# Side-chain swaps in a nanobody against an archaeal RmlD-like protein

The starting design is a 119-residue nanobody modelled against a largely helical site on an archaeal protein containing an RmlD-like substrate binding domain. All structures and binding effects described here come from computation, not experiment.

Target sequence: MEPLLQIEKIDVYSPNGNGPINYWVQEIIEGRMPELDKEIHYWVHVRDVERAVETLQTNNIAGVFSLSGRRAWNQQMVLDEITRLWLRFQNAVHGTHTAESLSDIPSPAAFQVEEEHIRPNLAPLHEALVNCGTDGWRPLIAMRVGLMECIAAELENTSK

Starting nanobody: EVQLLESGGGLVQPGGSLRLSCAASGRNFGFSAMAWFRQAPGKERELVSEITFLGKAKYADSVKGRFTISRDNSKNTLYLQMNSLKPEDTAVYYCNARELRGPRFEEYWGQGTLVTVSS

Residues are numbered sequentially along each chain, not by an antibody scheme. In CDR2, Glu50 forms a salt bridge with target Arg32, Lys56 and Lys58 pair with target Glu30, Phe53 lies against target Trp86, and Leu54 meets target Leu155 and Thr158. In CDR3, Arg98 hydrogen-bonds to the backbone of target Gly31, Leu100 rests on target Thr83 and Leu87, and Phe105 covers target Ile28 and Gly31 to Met33. Each step is compared with the baseline, the best design up to that point.

## Step 1: F53V/P103D

F53V/P103D is predicted to make the nanobody bind much worse. Phe53 originally lies against target Trp86 and Pro103 against target Asp104, but the variant has no reliable pose. Valine gives up an aromatic ring, and aspartate may bring like charges together; either could be responsible.

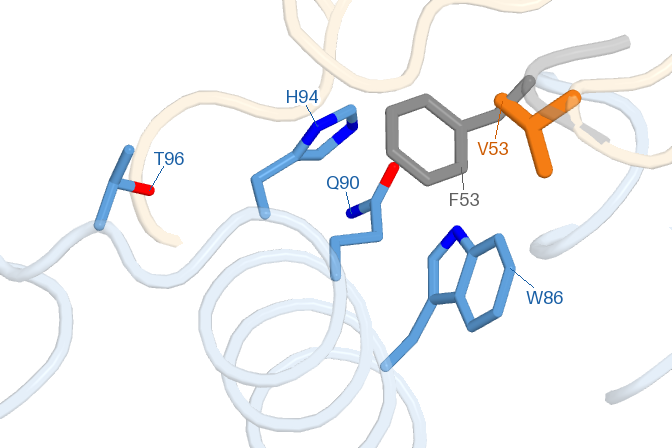
F53V near target Trp86 and Gln90, with the old side chain gray, the new one orange and target residues blue. The close-ups each come from a single predicted structure, whose polar contacts are dashed; the text goes by what most predictions agree on, which may be fewer bonds.

## Step 2: G30M

With G30M, the nanobody is a stronger predicted binder and becomes the baseline. Gly30 in CDR1 has no stable contact, and methionine only grazes target Val93. However, binder Asn28 gains hydrogen bonds to target Gln90 and His94, so replacing the flexible glycine may help settle the loop against this helix.

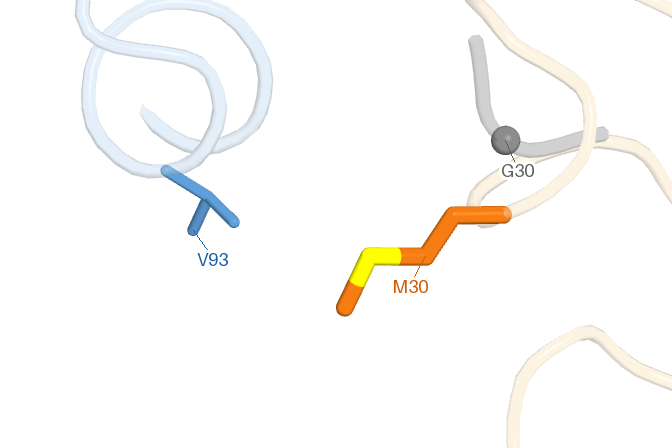
G30M beside target Val93, with the old binder superimposed on the new pose.

## Step 3: N28T/R98K/G102D

N28T/R98K/G102D probably brings a large loss in predicted affinity. In the baseline, Asn28 bonds to target Gln90 and His94, Arg98 bonds to target Gly31, and Gly102 brushes target Leu87 and Ile105. The variant cannot be placed with confidence. Lysine may not reproduce arginine's bond, and aspartate adds charge beside nonpolar residues, but the three effects cannot be separated.

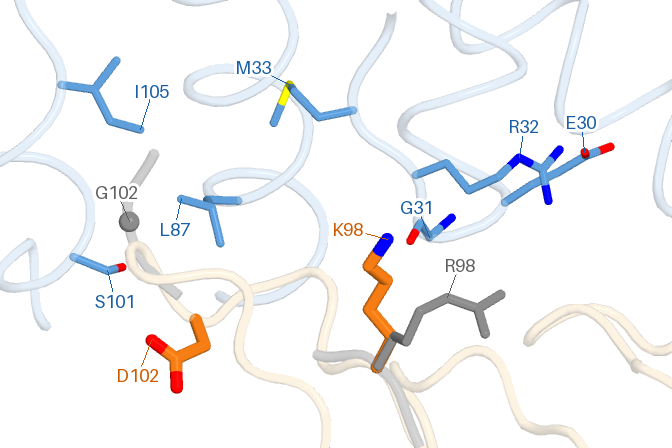
R98K and G102D near target Gly31, Arg32, Leu87 and Ile105, with the variant overlaid on the earlier pose.

## Step 4: L100Y

Against the baseline, the L100Y variant is expected to bind far more weakly. Leu100 in CDR3 nestles against target Thr83, Trp86 and Leu87, whereas tyrosine yields no dependable pose. Its long, rigid ring and polar hydroxyl may be hard to accommodate in this mostly nonpolar spot.

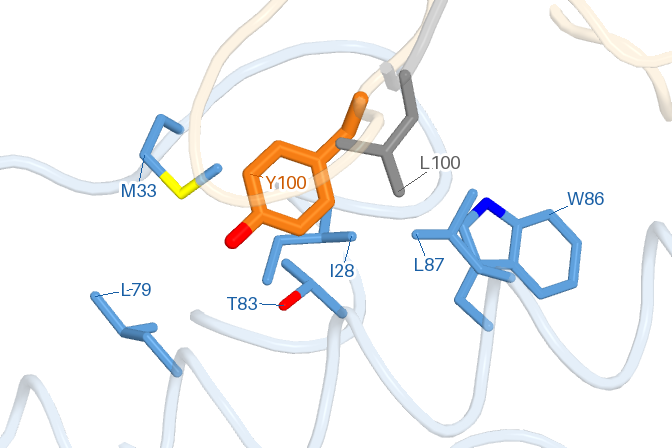
L100Y among target Thr83, Trp86 and Leu87, with the variant overlaid on the earlier pose.

## Step 5: F31T

F31T makes the modelled binding worse. Phe31 in CDR1 spreads across target Trp86, Phe89, Gln90, Val93 and His94, and with threonine the pose becomes uncertain. A small polar side chain presumably cannot cover a helix face that offers so much aromatic and aliphatic surface.

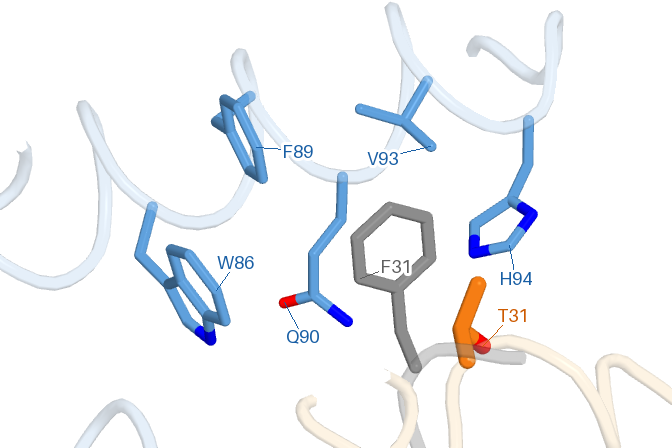
F31T with target Trp86, Phe89, Gln90, Val93 and His94.

## Step 6: R98N/F105E

The nanobody carrying R98N/F105E is a far weaker predicted binder, with no credible pose. Asparagine may be too short to keep Arg98's bond to target Gly31. Glutamate puts a charge where Phe105 covers target Ile28, Gly31, Arg32 and Met33. Any attraction to target Arg32 appears insufficient, although neither swap is tested alone.

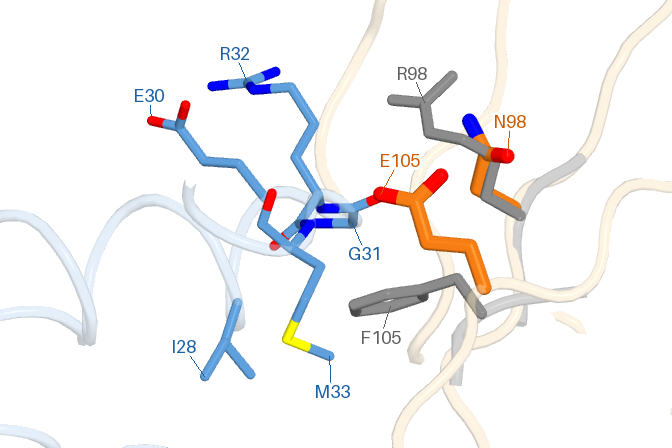
R98N and F105E near target Ile28 and Glu30 to Met33, with the variant overlaid on the earlier pose.

## Step 7: P103L

P103L gives a predicted gain in affinity and is carried forward. In the baseline, Pro103 only skims target Met33, Asp104 and Ile105. Leucine sits firmly against target Asp80, Thr83, Arg84 and Ile105. Its greater reach probably lets it bury surface on the isoleucine and on the carbon portions of the polar side chains.

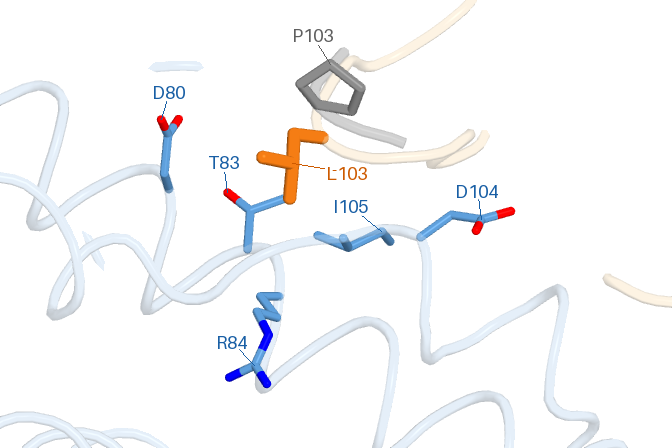
P103L with target Asp80, Thr83, Arg84, Asp104 and Ile105.

## Step 8: F29I

The F29I variant is computed to bind more weakly than the baseline. Neither side chain at this CDR1 position touches the target consistently, but binder Asn28 loses its bond to target His94. An indirect change in loop shape is possible; the contacts do not establish the cause.

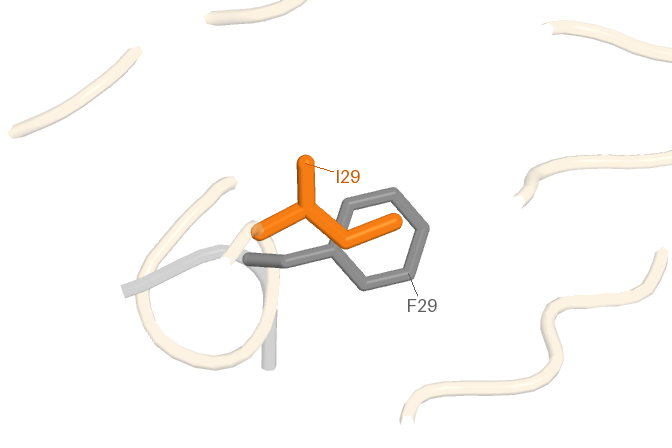
F29I, with no target residue close enough to be drawn.

## Step 9: R27P/F31I

R27P/F31I worsens predicted binding. Proline loses Arg27's light touch on target His94 and Thr96, and Ile31 merely grazes target Gln90 in place of phenylalanine's broad contact. Binder Met30 gains packing on target Gln90 and Asn91, and binder Ser32 bonds to that glutamine, but Asn28 loses its bond to target His94 and Leu54 leaves target Thr158. Hydrophobicity alone may not suffice at position 31, though proline could also disturb the loop.

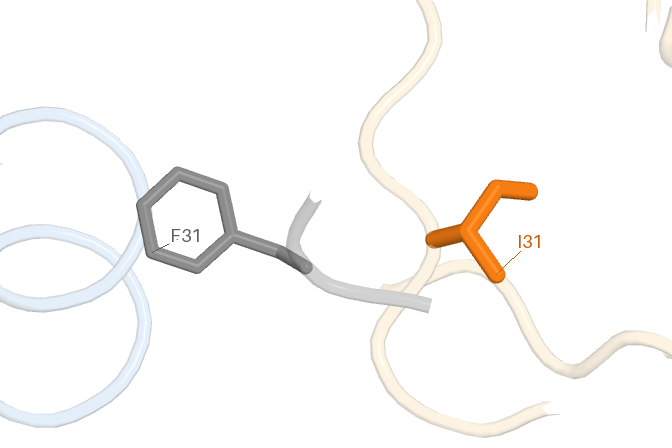
F31I, with the old binder superimposed on the new pose and no target residue near enough to draw.

## Step 10: L100R

With L100R, the nanobody is a much weaker predicted binder than the baseline. Leucine's packing on target Thr83 and Leu87 gives way to an unreliable pose. Arginine, like tyrosine, is larger and more polar, suggesting that this site prefers a compact hydrophobic side chain.

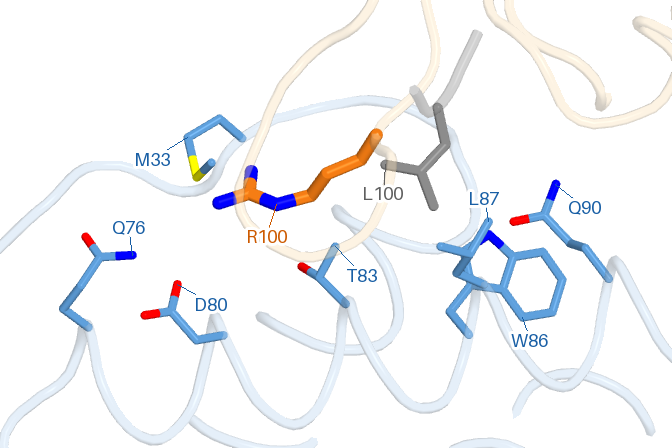
L100R near target Asp80, Thr83, Trp86 and Leu87.

## Step 11: N28G/L54R

N28G/L54R probably makes no real difference to predicted affinity, and the baseline stands. Glycine forfeits Asn28's bonds to target Gln90 and His94. Arginine trades Leu54's packing on target Thr158 for glancing contact with target Leu155, Thr158 and Lys160. Both positions seem tolerant, unless the two effects cancel.

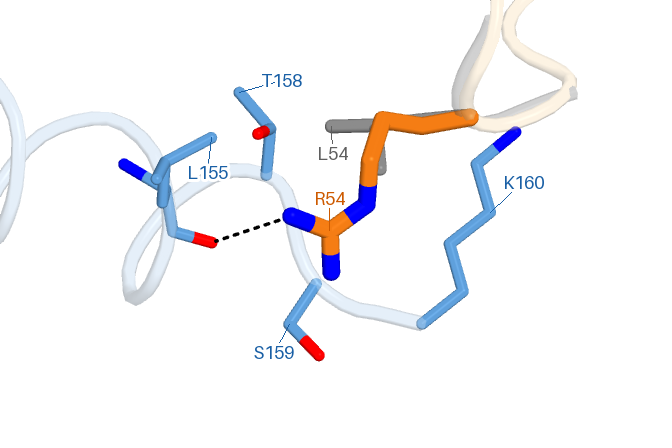
L54R beside target Leu155, Thr158, Ser159 and Lys160.

## Step 12: K56N/A57I

The K56N/A57I variant is predicted to bind more tightly and becomes the baseline. Asn56 replaces lysine's salt bridge to target Glu30 with a hydrogen bond, while position 57 remains out of steady contact. Binder Thr52 and the Leu54 backbone also gain bonds to target Glu30, and Leu54 now rests on target Ile29. This network may suit the glutamate better than a long, mobile lysine does, but neither swap can be credited alone.

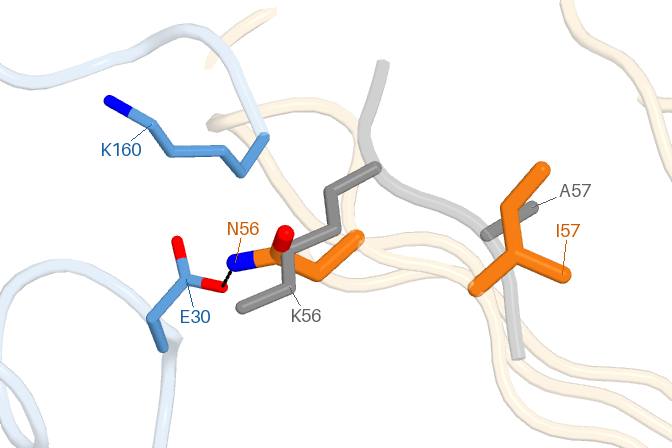
K56N and A57I with target Glu30 and Lys160.

## Step 13: N28G

N28G alone leaves modelled binding about the same and is not retained. Asn28's hydrogen bond to target His94 is reduced to a faint contact. The bond therefore seems dispensable, which weakens it as an explanation for the outcomes of steps 2 and 8.

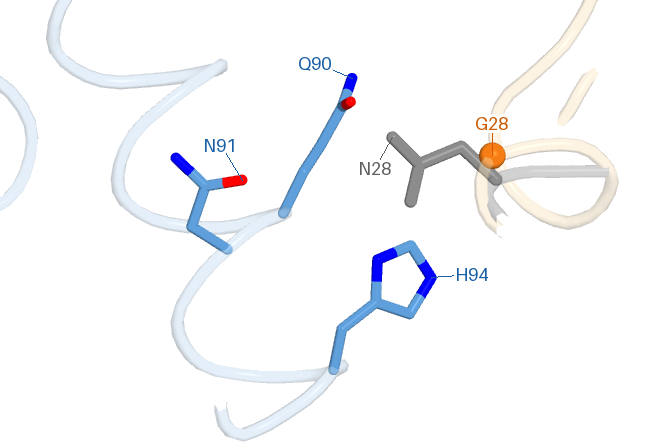
N28G near target Gln90, Asn91 and His94.

## Step 14: F29I/E99M/E107D

With F29I/E99M/E107D, the nanobody is a stronger predicted binder, and all three swaps are kept. None of these positions has a stable target contact before or after. Binder Asn28 exchanges its bond to target His94 for packing, and Met30 also settles against that histidine. The contacts do not clearly explain the gain. Since F29I alone was unfavorable in step 8, the CDR3 swaps or the changed background may matter.

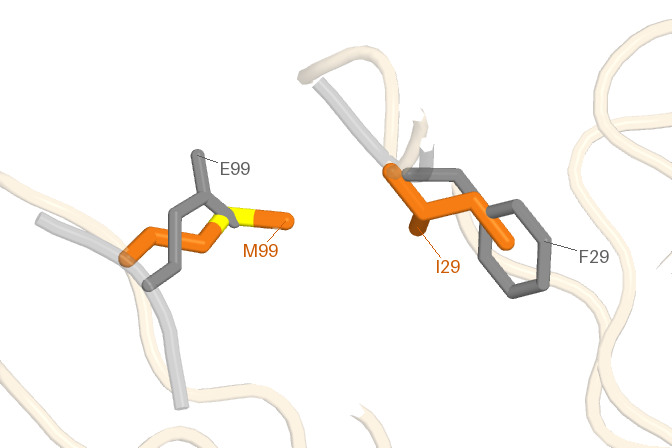
F29I and E99M, with no target residue within drawing range.

## Step 15: F31A/L103I

F31A/L103I brings a large loss in predicted affinity. Alanine reduces Phe31's extensive packing to a brush with target Gln90. Ile103 keeps leucine's contacts with target Asp80 and Arg84 but loses target Thr83 and Ile105. Binder Asn28 also loses its packing on target His94, Phe53 leaves target Ile29, and the Leu54 backbone bond to target Glu30 disappears. Given the other results at position 31, removing the ring probably contributes, although isoleucine's different branching may add to the loss.

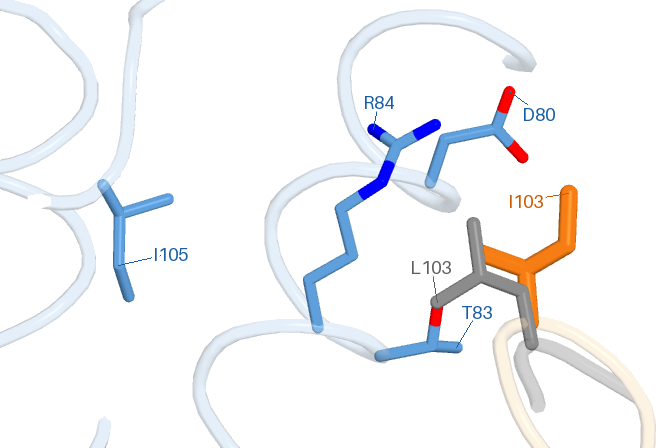
L103I with target Asp80, Thr83, Arg84 and Ile105.

## The resulting design

The best design is that of step 14, carrying F29I/G30M/K56N/A57I/E99M/P103L/E107D. It is predicted to bind far better than the starting nanobody, and its interface is modelled with confidence.

Final nanobody: EVQLLESGGGLVQPGGSLRLSCAASGRNIMFSAMAWFRQAPGKERELVSEITFLGNIKYADSVKGRFTISRDNSKNTLYLQMNSLKPEDTAVYYCNARMLRGLRFEDYWGQGTLVTVSS

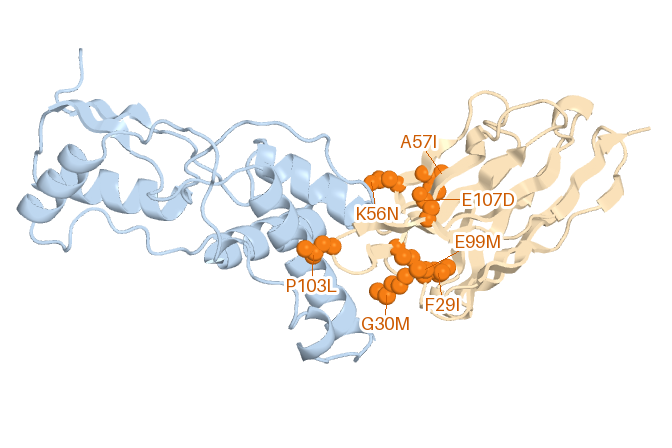
The final complex, with the target pale blue, the binder pale orange and side chains that differ from the start as orange spheres.

## What this target wants from a binder

The predictions favor nonpolar coverage of the target helix from Asp80 to His94. Single swaps support a broad aromatic ring at binder position 31, a compact leucine at 100, a leucine at 103 that reaches target Ile105, and methionine over glycine at 30.

Around target Ile28 to Met33, the favored design supplies hydrogen bonds to target Glu30 from Thr52, Asn56 and the Leu54 backbone. It also keeps Arg98 bonded to target Gly31, Phe105 over the adjoining loop, and Phe53 against target Ile29 and Trp86. These preferences are less certain, because they rest on combined swaps or on contacts alone.

The side chains at binder positions 28 and 54 appear more forgiving. The predictions argue against smaller, nonaromatic residues at 31 and bulky polar ones at 100. They also suggest caution with acidic residues at 102, 103 and 105, each of which appears only in a combination predicted to bind far worse.